The target is phosphoribosylglycinamide formyltransferase.

Target sequence: MKKIVILASGNGTNAQAIIDRYNSSNEVQISLILSNKPQAYVLERARLAGIPAMSFNRYAFAKAGQIQSILNQEQPDLIVLAGFLWKIPSFLIEDHPNKIINIHPALLPQYGGKGMYGMNVHRSVIENKEQKSGITIHYVNENYDEGAIIKQATCQIDQNDTAEDLASKIHQLEHEYYPTVIAELLK

Starting minibinder sequence: MSEEIRANEIRTHARLLKAASKRKDRKASVKTKVAVVLVFLSSVPGIPPEVVRRFLEDPGDEKNEPYRKLLYEYLGVDDSYLEELFEEYKRLR

Structure prediction before any mutation:
């Protein structure tokens, strides 16, 4: 039985897509969902799915803190960032080499870096009149958004698309590809 | 609904405590039990950051009594459990 832990900060639609794929699986278990926001809807998604979940604060996330100890006990095969907004500190990367993955709603290296999250990405893409966009699934390393790319998928931007239209197309890509990449990595 | 989310988090903390008790590595077991207790406390709305530090220094401190009561009520850990756990943690650090 392969084990994954999901970290999320918000609504958790990518987490829900992963739950939908794996909740009945005999090969992959979502053993824990962690959120740095106690009010994040992803915690309700976990409850409804019968998945252990809890929230934590920034002090728990520090070196030698509580989350480091809990992840070391869980021994996950993958740690999946699903809309998790805090930078992953190097001590967690060192504890879990090649096991932390992220999904970014753009074709990295474009539209990455500080401030490039959520709708900010889509608004920038539309404002720059790009003809396509997409997602990047990548390993997390010590350099912000610069880990090895695992998968990219693209979508076309229609002339009249708003940032909200693009966001919808990107969500469709995320929900299709992230669970699939997880399955491939856990073979 | 918020009560049901809280129950799921409480069950999660309890599961993690039980798993930590089964670990062969005594230092890792103690560290993880402490971590689960402190994360539980940090989930209490409005809890000051210094509560975590006060527990690390002396879980038996009079100012910690309200939080010890919460730990007993929700996780079933009593004052002697906490005293023994945090003393062992200090010895292993």
């Amino acid at each position: 039985m392969k084990k994954i832990v999901i970290l999320a900060s918000g609504n958790g639609t990518n987490a829900q897509a992963i739950i939908d794929r794996y909740n009945s699986s005999n090969e992959v278990q979502i053993s824990l969902i962690l959120s740095n926001k106690p009010q994040a809807y992803v915690l309700e998604r976990a409850r409804l799915a019968g998945i252990p979940a809890m929230s934590f604060n920034r002090y728990a996330f520090a070196k030698a803190g509580q989350i480091q100890s809990i992840l070391n006990q869980e021994q996950p095969d993958l740690i999946v960032l699903a809309g998790f907004l805090w930078k992953i500190p190097s001590f967690l990367i060192e504890d879990h080499p090649n096991k932390i993955i992220n999904i970014h709603p753009a074709l990295l290296p474009q539209y990455g870096g500080k401030g490039m999250y959520g709708m900010n990405v889509h608004r920038s893409v539309i404002e720059n009149k790009e003809q396509k966009s997409g997602i990047t699934i990548h390993y997390v390393n010590e350099n912000y958004d610069e880990g090895a790319i695992i998968k990219q998928a693209t979508c076309q931007i229609d002339q009249n698309d708003t940032a909200e239209d693009l966001a919808s197309k990107i969500h469709q890509l995320e929900h299709e590809y992230y669970p699939t990449v997880i399955a491939e990595l856990l073979k | 609904m918020s009560e049901e989310i809280r129950a799921n988090e409480i069950r999660t903390h309890a599961r993690l405590l039980k798993a930590a008790s089964k670990r062969k590595d005594r230092k890792a077991s103690v560290k993880t039990k402490v971590a689960v207790v402190l994360v539980f406390l940090s989930s209490v709305p409005g809890i000051p950051p210094e509560v975590v530090r006060r527990f690390l220094e002396d879980p038996g401190d009079e100012k910690n009594e309200p939080y010890r009561k919460l730990l007993y009520e929700y996780l079933g850990v009593d004052d002697s459990y906490l005293e023994e756990l945090f003393e062992e943690y200090k010895r292993l650090r």

All structures and substitution effects described here come from computation, not from experiment.

## Round 1: position 20

The first substitution is A to Y at position 20 of the binder, whose backbone hydrogen-bonds to target Q73. The variant scores far below the starting design, which remains the reference. It cannot be placed reliably on the target, perhaps because an aromatic ring needs more room than this site allows.

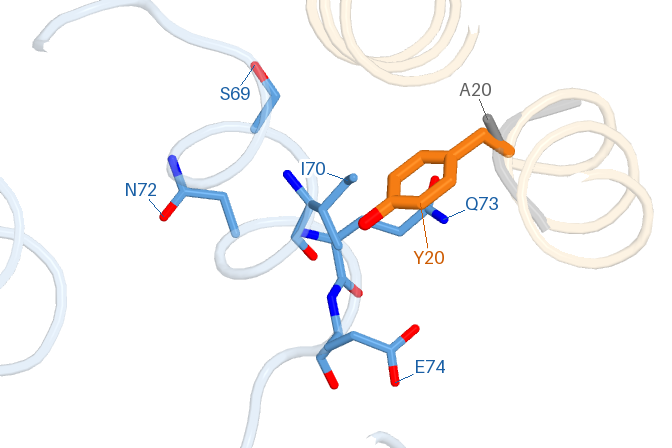
A to Y at position 20, overlaid on the reference pose near target Q73 and E74, with the old side chain gray, the new one orange and target residues blue. Dashes in these pictures mark polar contacts in a single prediction; the discussion ignores those that don't recur across predictions.

## Round 2: positions 8, 23 and 42

This round combines N to W at position 8, R to L at position 23 and S to R at position 42. Binder N8 contacts target R47 and hydrogen-bonds to the I51 backbone, R23 rests against target Q73, and S42 grazes target N57. The predicted loss is large. No dependable binding geometry emerges, and the individual effects cannot be separated.

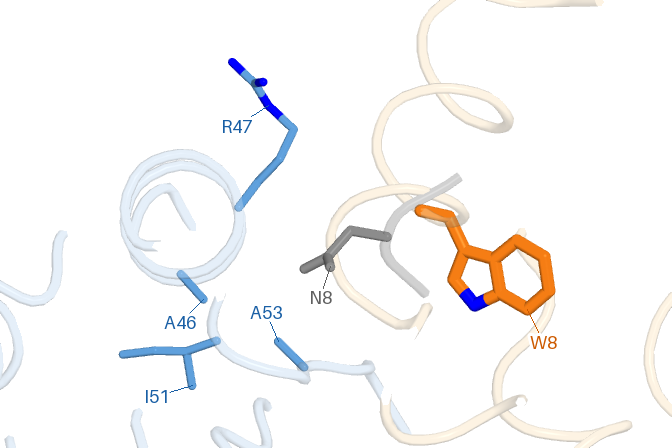
N to W at position 8, overlaid on the reference pose beside target R47 and I51.

## Round 3: positions 5, 9 and 35

The substitutions are I to M at position 5, E to Q at position 9 and A to K at position 35, where the original residues meet target E44, M54 and Q66, respectively. Together they are predicted to diminish binding greatly. The binder's placement becomes uncertain, with crowding by the long lysine one possible cause.

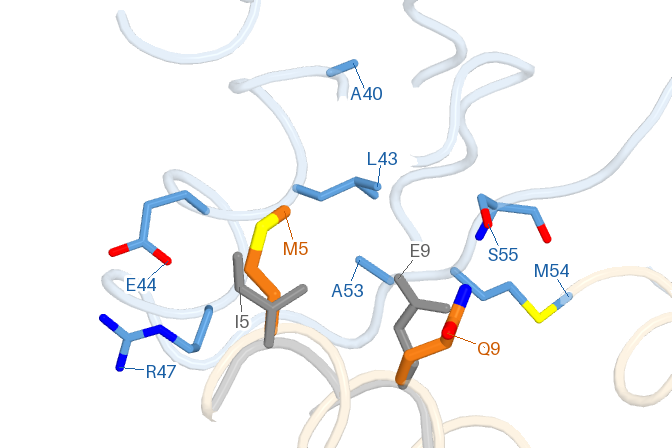
I to M at position 5 and E to Q at position 9, overlaid on the reference pose near target E44 and M54.

## Round 4: positions 5, 15 and 19

Here I to K at position 5 accompanies R to K at position 15 and A to Y at position 19. Binder I5 touches target E44, R15 contacts target P52 and forms a salt bridge with E74, and A19 brushes target Q73. The predicted effect is strongly negative. No credible complex results, although both lysines could in principle pair with the target's glutamates.

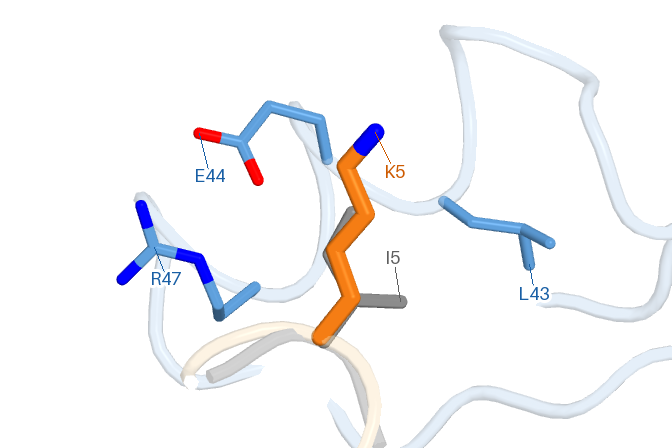
I to K at position 5, overlaid on the reference pose near target E44 and R47.

## Round 5: position 36

V to I at position 36 enlarges a residue of the binder's second helix that lies against target I70. The variant scores far below the reference. I36 still touches I70, but binder T12 loses contact with target M54, and binder L16 with I70. The added carbon may keep the first helix from seating closely.

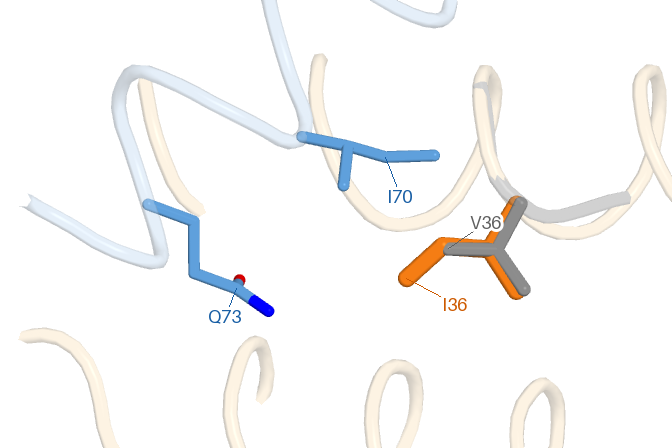
V to I at position 36, with target I70 and Q73.

## Round 6: positions 22, 23 and 32

The binder receives K to R at position 22, R to L at position 23 and T to S at position 32. K22 has no consistent partner, whereas R23 and T32 both lean on target Q73. A large predicted loss follows. The modelled arrangement is unreliable, possibly because two side chains around Q73 are shortened at once.

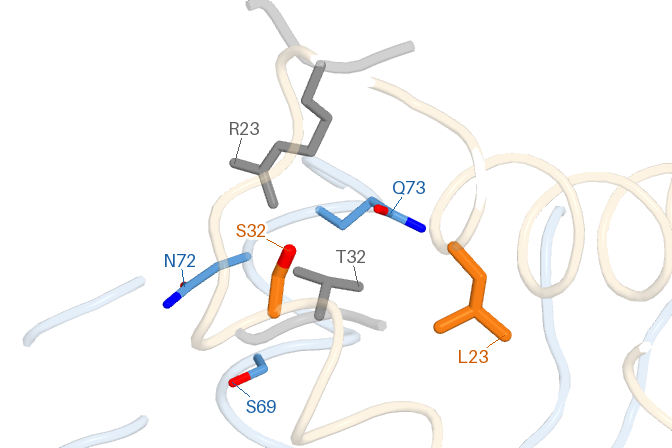
T to S at position 32 and R to L at position 23, overlaid on the reference pose near target Q73.

## Round 7: position 39

V to I at position 39 alters a binder residue in contact with target M54 and Q66. The predicted effect is essentially neutral, and the reference keeps valine. Isoleucine has the same partners, suggesting that an extra carbon fits here but adds little.

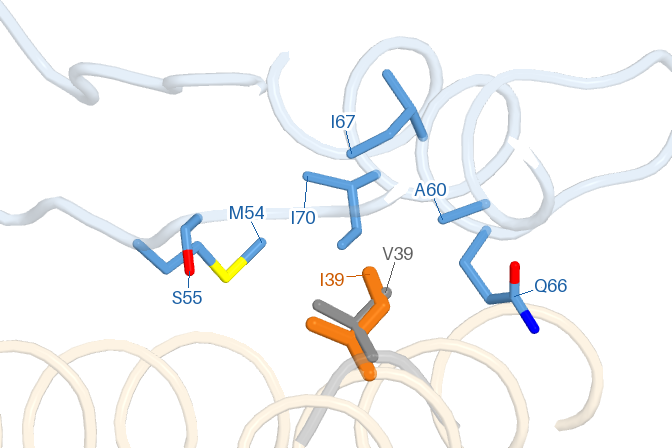
V to I at position 39, with target M54, Q66 and I70.

## Round 8: position 36

V to Y at position 36 replaces the valine adjoining target I70. This is predicted to diminish binding sharply. Y36 retains the I70 contact and binder R23 gains a hydrogen bond to target Q73, but the backbones of binder L16 and A20 lose theirs to that glutamine. As with isoleucine, extra bulk appears to disturb the neighbouring helix.

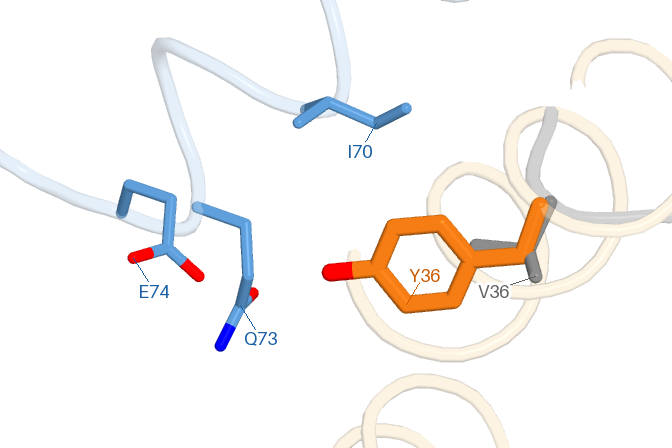
V to Y at position 36, with target I70, Q73 and E74.

## Round 9: positions 15, 35 and 39

This variant carries R to F at position 15, A to K at position 35 and V to A at position 39. In the reference, R15 engages target P52 and E74, A35 meets target Q66, and V39 meets both M54 and Q66. The predicted loss is large. No pose can be trusted, so the removed charge, the longer lysine and the smaller alanine all remain possible causes.

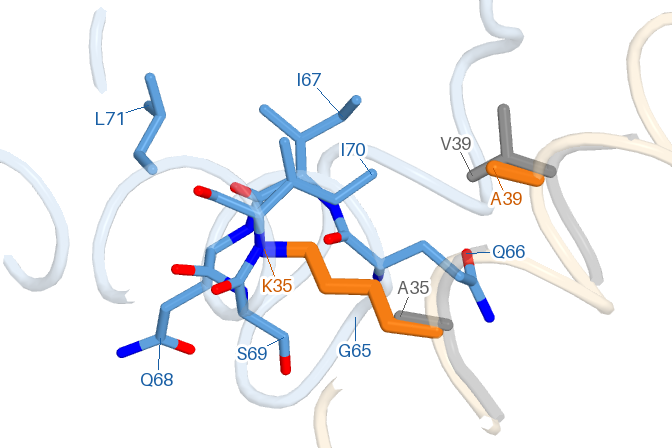
V to A at position 39 and A to K at position 35, overlaid on the reference pose near target Q66 and I70.

## Round 10: position 8

N to H at position 8 exchanges the asparagine that touches target R47 and hydrogen-bonds to the I51 backbone. The result is a predicted gain, and this variant becomes the reference. H8 preserves both interactions and reaches target G50, while binder V52 picks up target Y59. The compact ring plausibly adds packing surface while still donating the hydrogen bond.

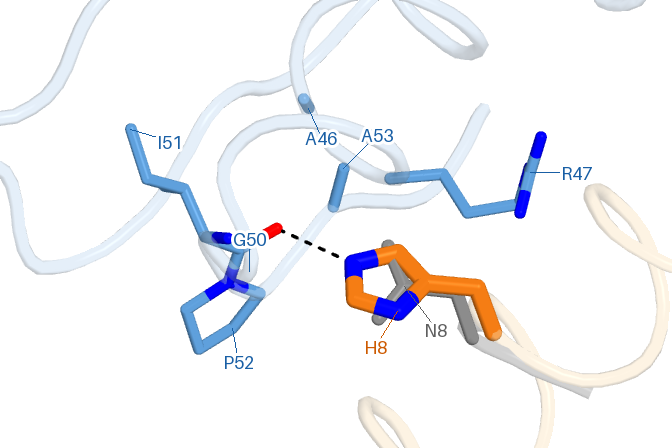
N to H at position 8, with target R47, G50 and I51.

## Round 11: position 43

S to R at position 43 lengthens a binder residue that only skims target S55. The variant scores below the reference. R43 now lies against S55 and hydrogen-bonds to it, and binder P49 gains contact with target Y59, while binder M1 loses target P38. The new interactions may not repay the cost of immobilising a flexible, charged side chain.

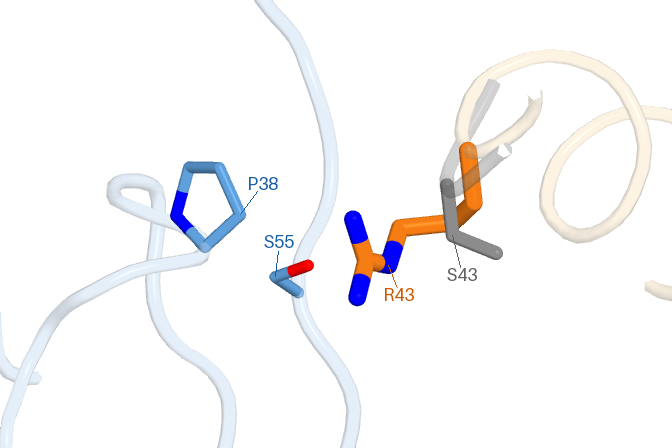
S to R at position 43, with target P38 and S55.

## Round 12: position 8

H to R at position 8 replaces the ring that contacts target R47 and G50 and bonds to the I51 backbone. The predicted effect is strongly negative. The binder no longer adopts a convincing pose, perhaps because arginine is too long or is repelled by target R47.

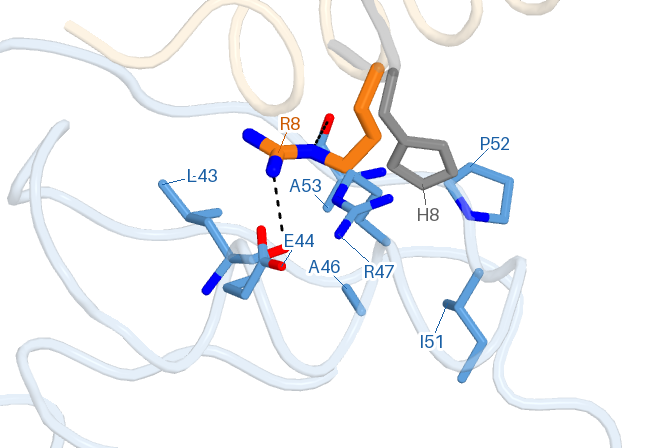
H to R at position 8, with target E44, R47 and I51.

## Round 13: positions 32, 36 and 73

T to A at position 32 joins V to I at position 36 and E to T at position 73. Binder T32 contacts target Q73, V36 now only brushes target I70, and binder E73 has no regular partner. The combination scores far below the reference. Its placement is unresolved, though I36 is a plausible contributor given its effect alone in round 5.

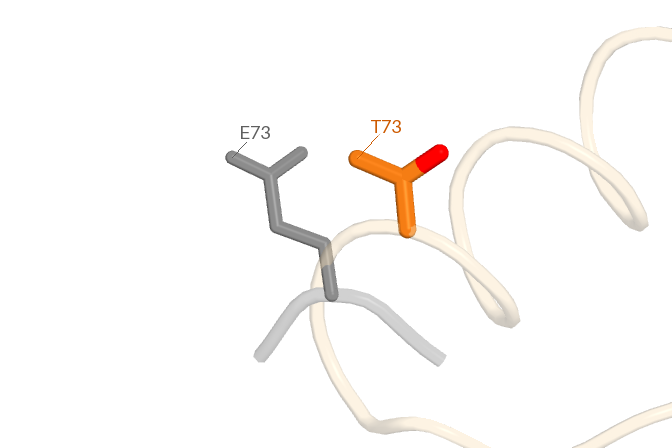
E to T at binder position 73, overlaid on the reference pose, with no target residue near enough to draw.

## Round 14: positions 23, 35 and 56

The substitutions are R to V at position 23, A to L at position 35 and L to F at position 56. The original residues touch target Q73, Q66 and, marginally, Y59, respectively. The set is predicted to diminish binding greatly. There is no reliable complex to explain why, and changes at positions 23 and 35 again come only in combination with others.

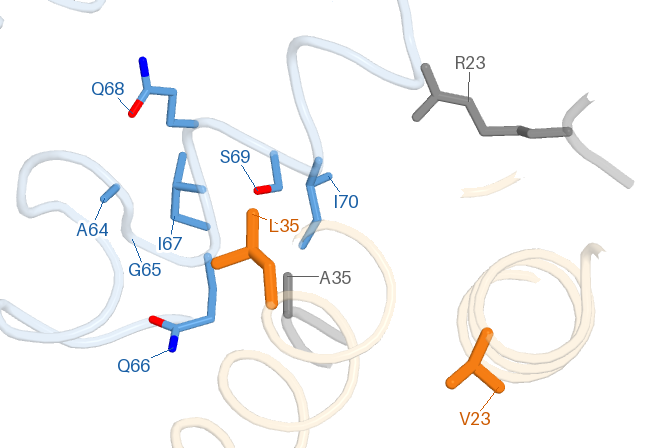
A to L at position 35 and R to V at position 23, overlaid on the reference pose with target Q66 and S69.

## Round 15: positions 13, 51 and 63

This round combines H to L at position 13, V to D at position 51 and K to D at position 63. Binder H13 contacts target M54, while the other two make no lasting target contact. The combination is predicted to boost binding, and all three join H8 in the reference.

L13 keeps the M54 contact, and neither aspartate engages the target. Binder M1 loses a backbone hydrogen bond to target Q39, and binder H8 and L16 lose target G50 and M54, respectively, so the contacts do not explain the gain. Leucine may suit the nonpolar methionine better, but its effect is not isolated.

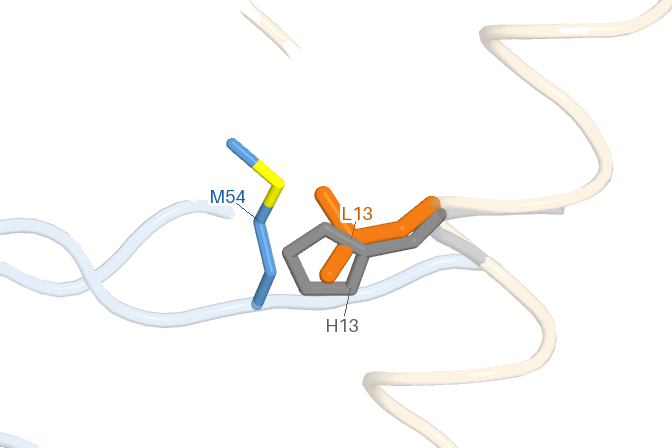
H to L at position 13, with target M54.

## Round 16: positions 8, 19 and 39

H to Y at position 8 comes with A to L at position 19 and V to M at position 39. Beforehand, H8 contacts target R47 and bonds to the I51 backbone, A19 grazes target Q73, and V39 meets target Q66. The outcome is a predicted loss.

Y8 keeps both interactions and adds target P52, L19 stays peripheral, and M39 extends to target M54, F56 and I67. Binder I5, E9 and L16 also gain contacts. This broader interface does not account for the loss, although the larger side chains may fit with some strain.

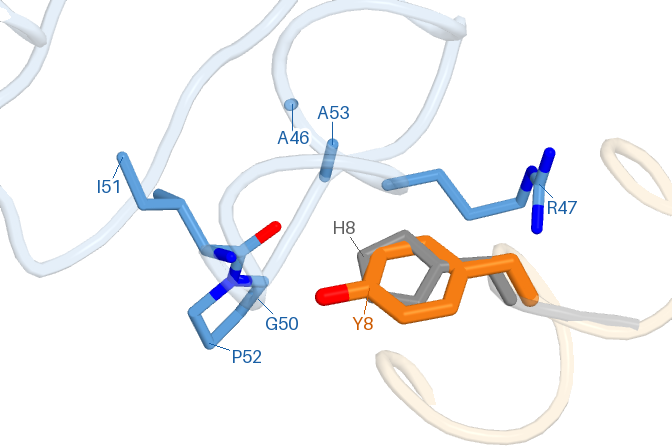
H to Y at position 8, with target R47, I51 and P52.

## Round 17: position 8

H to F at position 8 changes the histidine that rests on target R47 and hydrogen-bonds to the I51 backbone. The variant scores below the reference. F8 touches target A46, R47, G50, I51 and P52, but its ring cannot donate the hydrogen bond. Wider packing apparently does not make up for a compact polar side chain.

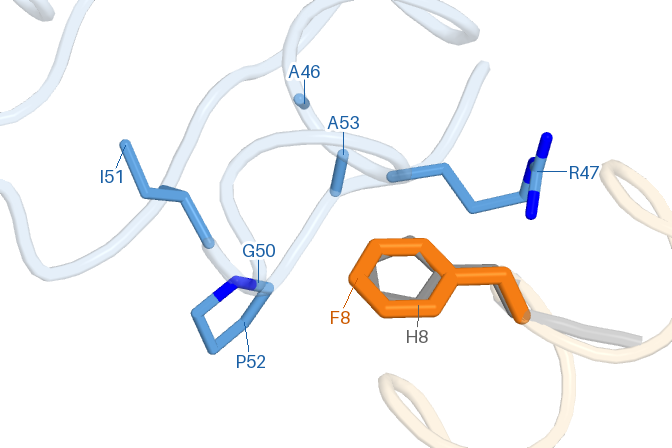
H to F at position 8, with target A46, R47, G50, I51 and P52.

## What the predictions favor

The best design is that of round 15, which scores far above the start and has a confidently predicted interface. It carries H8, L13, D51 and D63.

Final sequence: MSEEIRAHEIRTLARLLKAASKRKDRKASVKTKVAVVLVFLSSVPGIPPEDVRRFLEDPGDEDNEPYRKLLYEYLGVDDSYLEELFEEYKRLR

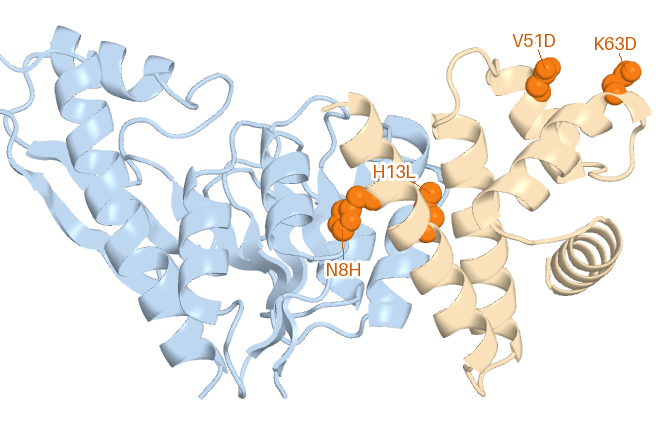
The whole final complex, with the target pale blue, the binder pale orange and side chains that differ from the start as orange spheres.

The binder's first helix carries most of the modelled interface. At position 8 the predictions favor histidine, a compact, largely neutral hydrogen-bond donor that reaches the target's I51 backbone beside R47. Binder E4 forms a salt bridge with that arginine, while E9 and T12 hydrogen-bond to the target strand at S55 and A53. Nonpolar L13 and L16 cover target M54 and I70, although L13 is favored only as part of a set with the two aspartates.

Target Q73 is held by the backbones of binder L16 and A20 and the side chains of R23 and T32, while binder A35, L38 and V39 meet target Q66. Modest side chains are favored in this region: alanine at position 20, valine at 36, and valine or isoleucine at 39. The predictions argue against tyrosine at 20, added bulk at 36, arginine at 8 or 43, and trading the hydrogen bond at position 8 for more packing.